A protein surface that mixes charged and oily side chains poses a chemical problem: a binder has to cover the oily parts without stranding the charges away from water or a partner. This site on the ribonuclease VapC, from an unclassified Chloroflexota bacterium, is such a surface, and our starting point is a 63-residue minibinder. All structures and binding effects here are computed estimates that only experiments could confirm.

Target sequence: MLYLDASAITKLVIDEPETAGLQDAVRGHDLVSSRVAVVEVVKAVSRANPDADPTRVLALLAFIELDAELAALAGATGDPGLRALDAIHVASALRLGPDVRSFVTYDARQSSAAHSAGLHVETPGAPRP

Starting binder: EDEREFFREEDFANMRILYRMYLKYRNDPEPPSDWMLSTIRRFAKKYGLTPEEFIARLERLYA

Predicted structure:
């Protein structure tokens, strides 16, 4: 399965340069995120293109709930400067365990935190440096 | 499939992934994730089932 954060899900809703490469990378995989990503994606899509509808894309994913145990794990994830939502995404992927083949994000802070936690981070369709 | 009428539509994506993990790890004495076991218990409680009854319904739904 692939874990997608809100930045990745948003690129599946809003067509961006990375979208085609992302679509190819997710093909044939189970897709998972945190339930908090629904809030993030709806707000991000509304800001970027108020006519876009994230519903079809969100229906493709399973969502992990933020229960008390996951909240505690997220609070202990990364350094104190890591944003709460970024910590929730990293902790959610860690809780799923080794069946998460890749952590997919386009956010540099989250990418760094996920890598430091031992997750395999991907940014499909991103330009080569 | 009478099981589809029993479960809420909003739960099918999570239950599908949960069942695939269950099949992979059902014979493993130390599964690598606590999410699977905790989520089985959560859905069983949500639907008024024992964990065993819940798994049996998933088996009928997806097998």
């Amino acid at each position: 399965m692939l874990y997608l954060d809100a930045s990745a899900i948003t690129k599946l809703v809003i067509d961006e340069p990375e979208t085609a490469g992302l679509q190819d990378a997710v093909r044939g995989h189970d897709l998972v995120s945190s339930r908090v990503a629904v809030v993030e994606v709806v707000k991000a899509v509304s800001r970027a293109n108020p006519d876009a509808d994230p519903t079809r894309v969100l229906a493709l994913l399973a969502f992990i709930e933020l229960d008390a145990e996951l909240a505690a794990l997220a609070g202990a994830t990364g350094d104190p400067g890591l944003r709460a939502l970024d910590a929730i995404h990293v902790a959610s992927a860690l809780r799923l365990g080794p069946d998460v083949r890749s952590f997919v994000t386009y956010d540099a802070r989250q990418s760094s935190a996920a890598h430091s936690a031992g997750l395999h981070v991907e940014t499909p369709g991103a330009p080569r440096p | 499939e009478d099981e589809r009428e029993f479960f809420r539509e909003e739960d099918f994506a999570n239950m599908r992934i949960l069942y695939r993990m269950y099949l992979k790890y059902r014979n493993d004495p130390e599964p690598p994730s606590d999410w699977m076991l905790s989520t089985i218990r959560r859905f069983a409680k949500k639907y008024g089932l024992t964990p065993e009854e819940f798994i049996a319904r998933l088996e009928r739904l997806y097998a």

The binder's second helix lies against target Met1, Asp30, Ala62 and Asp99, while its third meets target Ile64, Arg95 and Leu96. Every replacement is made in the binder, and each variant is compared with the parent sequence, the best design so far.

## Glutamine at 24

Problem: Could Lys24→Gln cost the binder some of its grip?

Solution: Yes, the predicted grip loosens sharply. Lys24, in helix 2, forms a salt bridge with target Asp99. Glutamine is polar but neutral, and the variant has no reliable bound position, which suggests that the positive charge matters. Lysine stays.

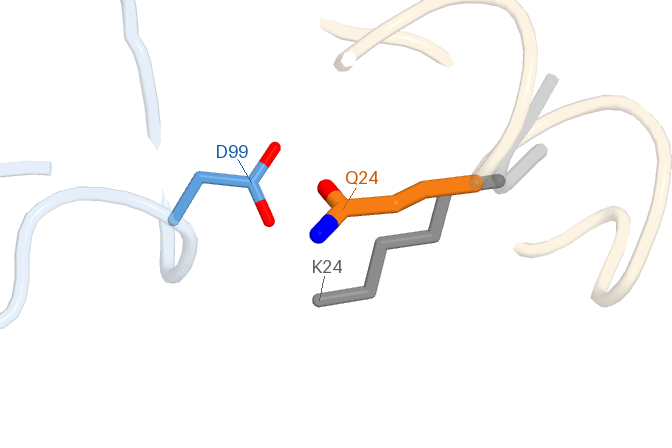
Lys24→Gln beside target Asp99, with the old side chain gray, the new one orange and the target blue. Dashes in these pictures mark polar contacts in a single prediction; the text follows the consensus of the predictions, so the two can differ.

## Lysine at 25, aspartate at 38

Problem: Do Tyr25→Lys and Ser38→Asp leave the target more firmly bound?

Solution: No, less firmly in the model, so both are dropped. Tyr25, in helix 2, rests against target Asp99 and hydrogen-bonds to it, while Ser38, in helix 3, hydrogen-bonds to target Arg95. Both new charges look complementary on paper, but the variant's placement is too uncertain to show whether they pair up.

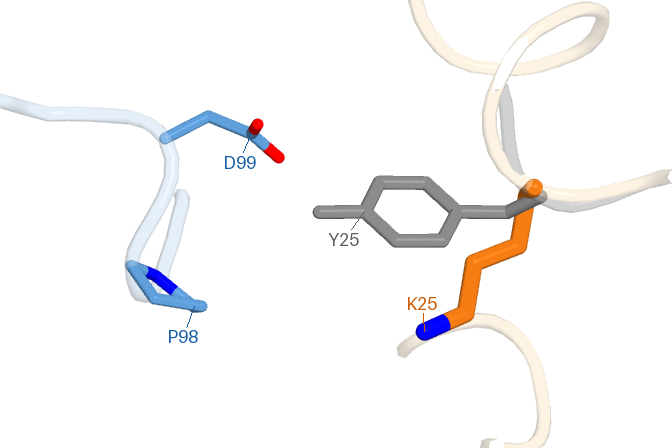
Tyr25→Lys near target Pro98 and Asp99, with the variant overlaid on the parent's pose.

## Methionine at 32, proline at 34

Problem: How does the variant with Pro32→Met and Asp34→Pro compare with the parent sequence?

Solution: Its predicted affinity falls short, and it is set aside. The binder's loop residue Pro32 touches target Pro98, and Asp34, in helix 3, pairs with target Arg95 despite the like charge of target Glu69 nearby. Proline at 34 removes the charge and constrains the backbone, but no dependable complex emerges, and either replacement could be responsible.

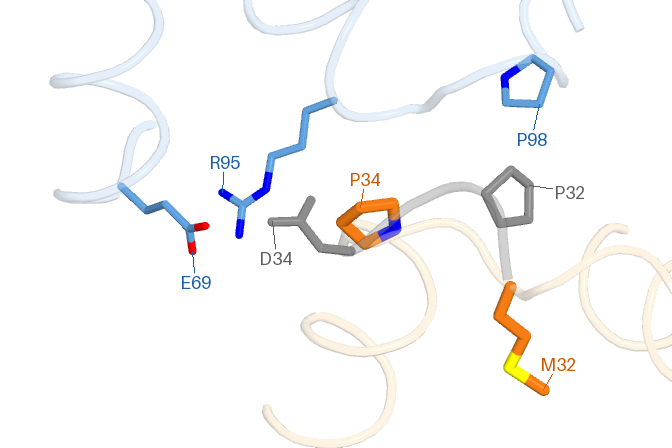
Pro32→Met and Asp34→Pro with target Glu69, Arg95 and Pro98.

## Alanine at 25

Problem: What is the predicted effect of Tyr25→Ala on binding?

Solution: Decline. Alanine lacks both the ring and the hydroxyl that tyrosine presents to target Asp99, and the binder no longer settles into a clear position. This lone replacement suggests that the tyrosine side chain contributes, and it is retained.

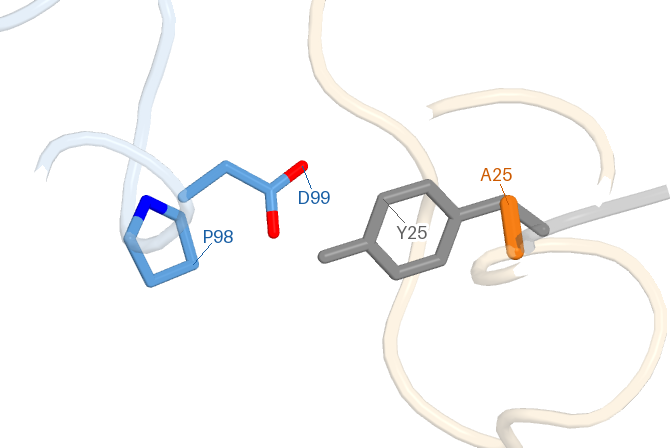
Tyr25→Ala beside target Pro98 and Asp99.

## Asparagine at 25, serine at 42

Problem: Does combining Tyr25→Asn with Arg42→Ser help or harm binding?

Solution: It harms predicted binding, and the parent sequence stands. Asparagine can donate a hydrogen bond but may be too short to reach target Asp99. Arg42, in helix 3, only grazes target Glu65 at this stage. With paired replacements and an uncertain bound structure, their effects cannot be separated.

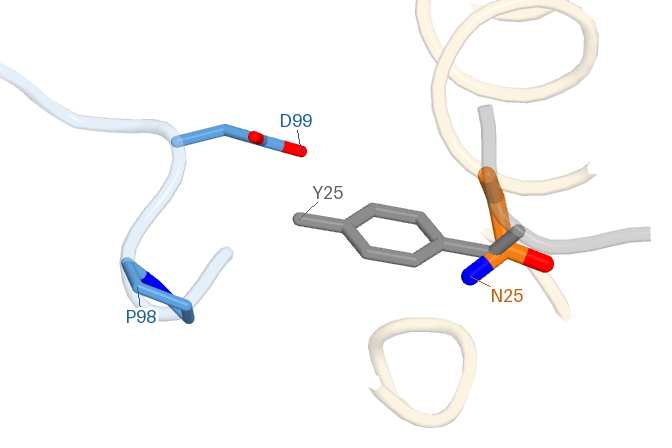
Tyr25→Asn near target Pro98 and Asp99.

## Isoleucine at 25, glutamate at 38

Problem: Does the variant with Tyr25→Ile and Ser38→Glu gain or lose affinity?

Solution: It loses a great deal of predicted affinity and is discarded. Isoleucine's side chain cannot hydrogen-bond to target Asp99. Glutamate could pair with serine's old partner, target Arg95, but target Asp67 and Glu69 might repel it. Without a trustworthy model of the complex, both explanations remain guesses.

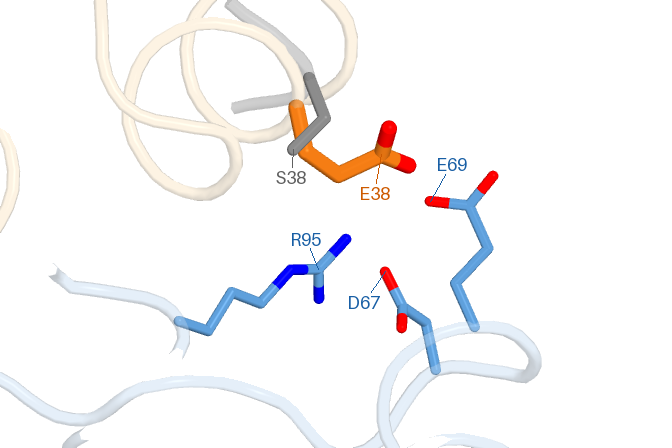
Ser38→Glu with target Asp67, Glu69 and Arg95.

## Glutamate at 25

Problem: Could Tyr25→Glu weaken the binder's hold?

Solution: Yes, the computed hold is much looser. A negative side chain replaces the ring that lies against target Asp99, itself negative. Repulsion plausibly explains why the loss exceeds alanine's, although the variant cannot be placed with confidence. Tyrosine remains.

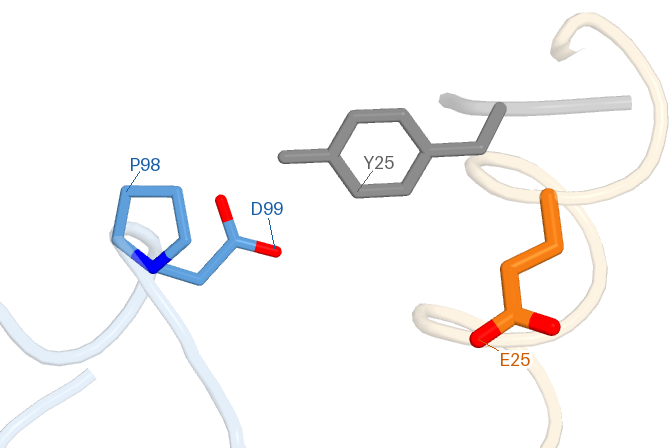
Tyr25→Glu beside target Pro98 and Asp99.

## Methionine at 14, leucine at 17

Problem: Is the target held more firmly after Asn14→Met and Ile17→Leu?

Solution: Yes, far more firmly by prediction. In helix 2, Asn14's hydrogen bond to the backbone of target Phe63 gives way to Met14 lying against target Ala62. Leu17 keeps isoleucine's contacts with target Met1 and Asp30 but leaves Ala62. Elsewhere in the binder, Ala13 moves from target Ala62 to Leu61, Met21 reaches target Asp99, and Ser38 loses its bond to target Arg95.

The new nonpolar pair may fit this largely oily stretch better, though neither replacement can be credited alone. This variant becomes the parent sequence.

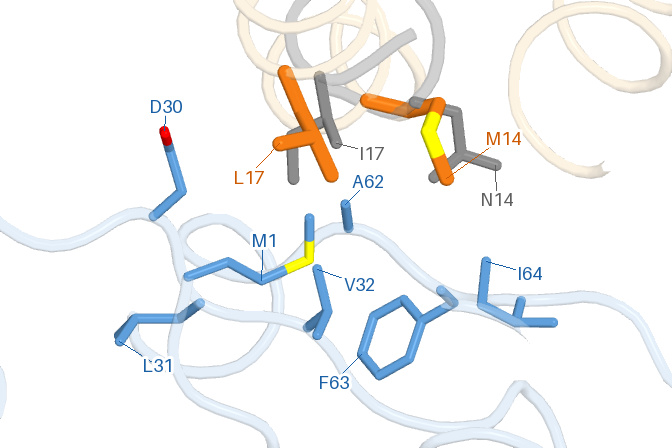
Asn14→Met and Ile17→Leu among target residues including Met1, Asp30, Ala62 and Phe63.

## Glycine at 35

Problem: How does Trp35→Gly measure up against the parent sequence?

Solution: It falls far short in predicted affinity. Trp35, in helix 3, nestles against target Ile64, Arg95 and Leu96 and hydrogen-bonds to the Leu96 backbone. Glycine merely brushes the latter two residues, and the binder shifts. Losing the large ring probably uncovers an oily patch, and glycine may also loosen the helix. Tryptophan stays.

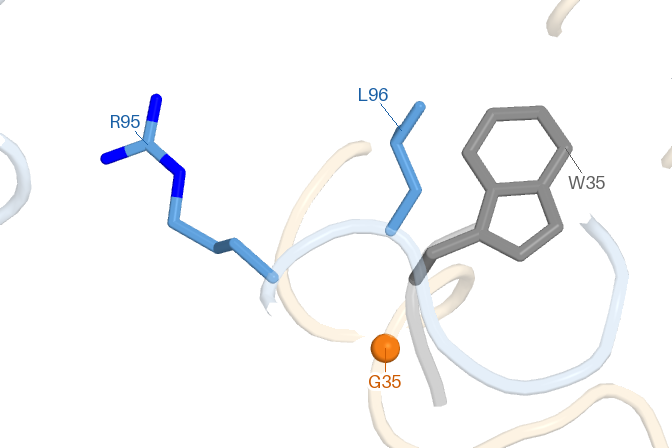
Trp35→Gly near target Arg95 and Leu96, with the parent overlaid on the new pose.

## Lysine at 20, glycine at 35

Problem: What verdict describes the computed effect of Arg20→Lys with Trp35→Gly?

Solution: Decline, and a steep one, so neither is kept. Lys20, in helix 2, preserves arginine's packing and salt bridge with target Asp30. Gly35 again gives up tryptophan's close contacts, the binder shifts, and its Lys24 loses the salt bridge with target Asp99. Since glycine alone causes a large loss, lysine need not be at fault.

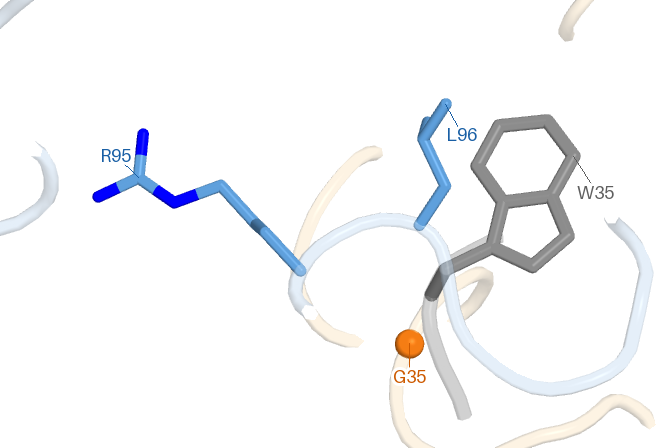
Trp35→Gly beside target Arg95 and Leu96, with the parent superimposed on this variant's pose.

## Histidine at 25, aspartate at 33

Problem: Do Tyr25→His and Ser33→Asp together help or harm?

Solution: They harm modelled binding and are dropped. His25 preserves the packing and hydrogen bond with target Asp99, although binder Met21 loses touch with that residue. In the loop, Ser33's hydrogen bond to the backbone of target Arg95 disappears, leaving Asp33 only skimming the surface. Aspartate lacks serine's hydroxyl donor, which makes it a reasonable suspect, but histidine may contribute too.

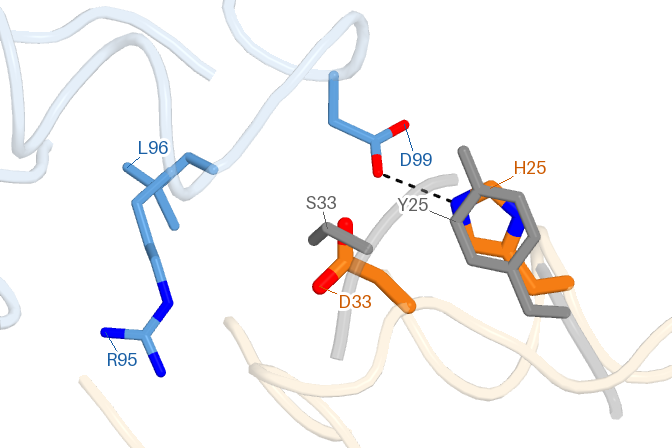
Tyr25→His and Ser33→Asp with target Arg95, Leu96 and Asp99.

## Serine at 14, valine at 17

Problem: Is affinity gained or lost with Met14→Ser and Leu17→Val?

Solution: Predicted affinity is lost, and the parent sequence stands. Ser14 restores a hydrogen bond to the backbone of target Phe63, and Val17 adds contact with target Ala62. Meanwhile, binder Met21 and Trp35 lose their packing against target Asp99 and Arg95, respectively. Larger nonpolar side chains here may be worth more than the recovered bond.

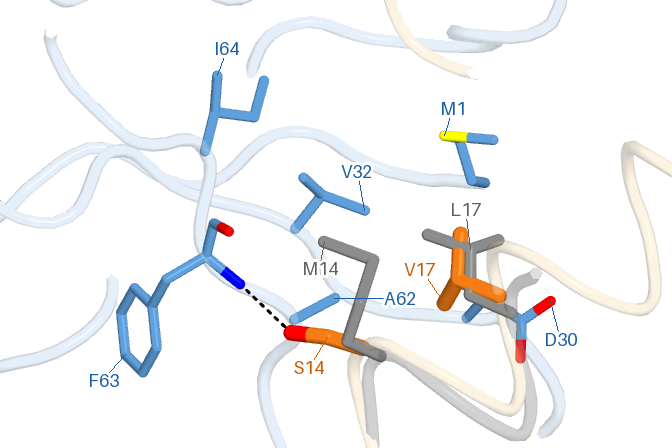
Met14→Ser and Leu17→Val near target Met1, Asp30, Ala62 and Phe63.

## Aspartate at 30, serine at 39

Problem: Could Glu30→Asp and Thr39→Ser cost the binder any grip?

Solution: No, the predicted grip stays about the same. Neither binder position, 30 in the loop or 39 in helix 3, touches the target consistently before or after, and both replacements conserve the side chain's chemistry. The parent sequence is retained.

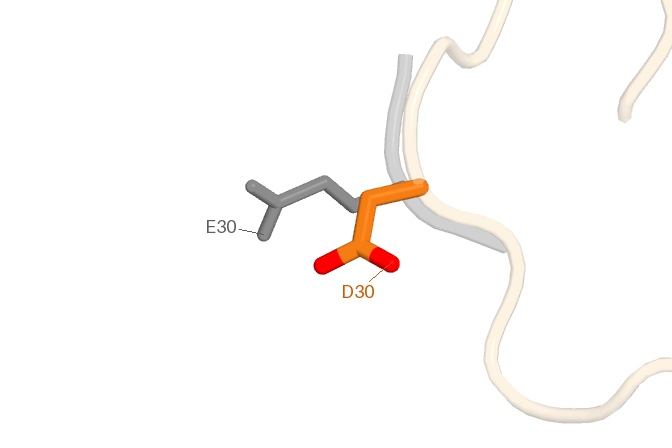
The binder's Glu30→Asp, with no target residue near enough to draw.

## Tryptophan at 13

Problem: Does Ala13→Trp leave the target bound more firmly?

Solution: No, it is predicted to be bound much less firmly. Ala13, in helix 2, tucks its methyl group against target Leu61. Tryptophan is probably too bulky for that space, though the variant yields no convincing bound arrangement to confirm a clash. Alanine stays.

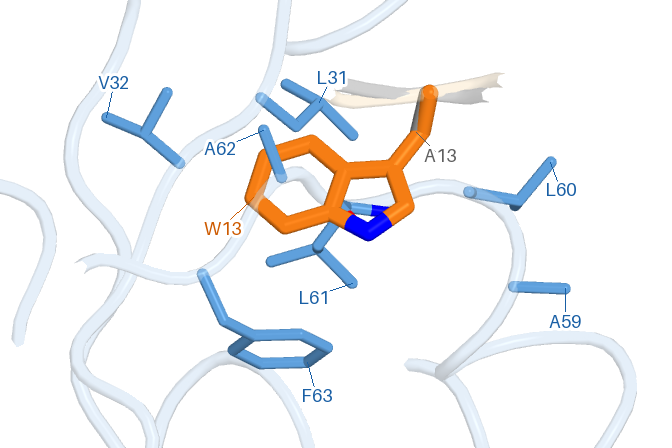
Ala13→Trp near target Leu60, Leu61 and Ala62, with the variant overlaid on the parent's pose.

## Methionine at 17, phenylalanine at 20

Problem: How does the variant with Leu17→Met and Arg20→Phe compare with the parent sequence?

Solution: It falls far behind in computed affinity and is discarded. Phenylalanine cannot reproduce Arg20's salt bridge with target Asp30, and methionine may alter the fit that Leu17 has against target Met1 and Asp30. The missing charge is a plausible cause, but the replacements come together and the binding geometry is unresolved.

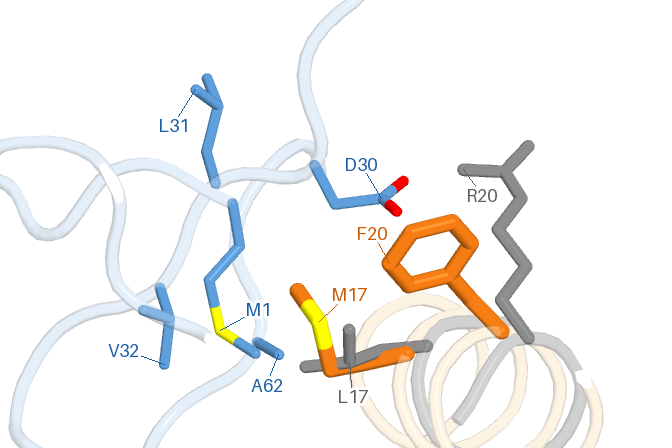
Leu17→Met and Arg20→Phe with target Met1, Asp30 and Ala62.

## Phenylalanine at 32

Problem: What is the predicted effect of Pro32→Phe on binding?

Solution: Improvement. The loop gives up Pro32's contact with target Pro98, and Phe32 finds no lasting partner on the target, while binder Ala13 and Leu17 both gain contact with target Ala62. Removing proline's constraint may let the helices settle differently, but the local contacts do not explain the gain. The replacement is carried forward.

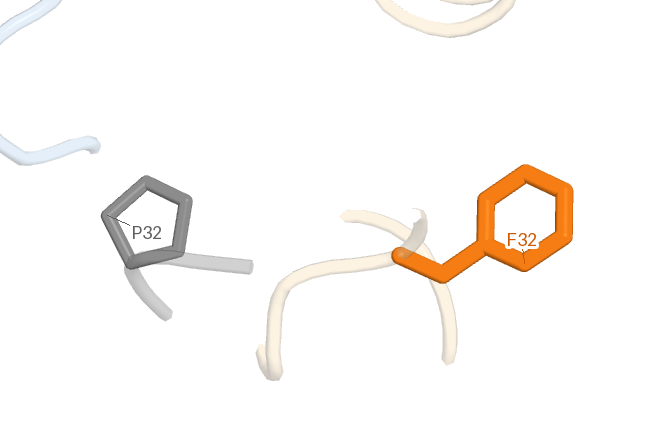
Pro32→Phe with the parent overlaid on the new pose and no target residue near enough to draw.

## What this target wants

The best design overall carries Asn14→Met, Ile17→Leu and Pro32→Phe. Its interface is modelled with confidence, and its predicted binding is far better than the starting binder's.

Final binder: EDEREFFREEDFAMMRLLYRMYLKYRNDPEPFSDWMLSTIRRFAKKYGLTPEEFIARLERLYA

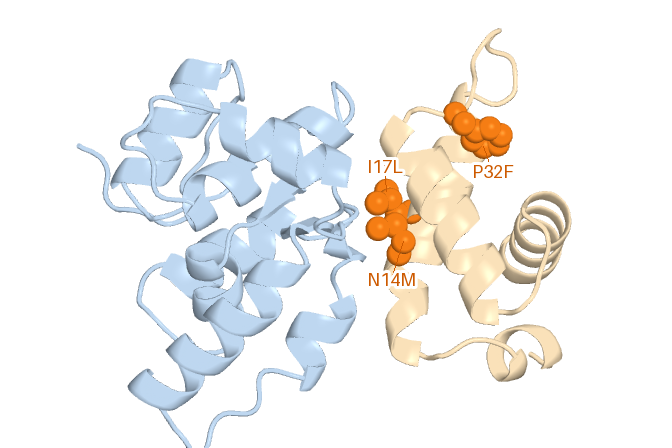
The final complex, with the target pale blue, the binder pale orange and the side chains that differ from the start as orange spheres.

Along helix 2, the predictions favor a small residue at 13 against target Leu61 and Ala62, then sizeable nonpolar ones, Met14 and Leu17, over target Ala62 and Met1, with Met21 alongside. Positive side chains at 20 and 24 meet target Asp30 and Asp99. Position 25 appears to suit a ring that can hydrogen-bond to target Asp99, with tyrosine the best supported choice.

In the loop, the predictions prefer phenylalanine to proline at 32. In helix 3, they favor a large aromatic anchor, Trp35, against target Ile64, Arg95 and Leu96. Binder Asp34 and Arg42 form salt bridges with target Arg95 and Glu65, though neither is tested alone.

The clearest things to avoid, by prediction, are great bulk at 13, loss of the charge at 24, an acid or a tiny side chain at 25, and removal of the ring at 35. Paired replacements also caution against shrinking 14 and 17, removing the charge at 20, or adding acids at 33 and 38.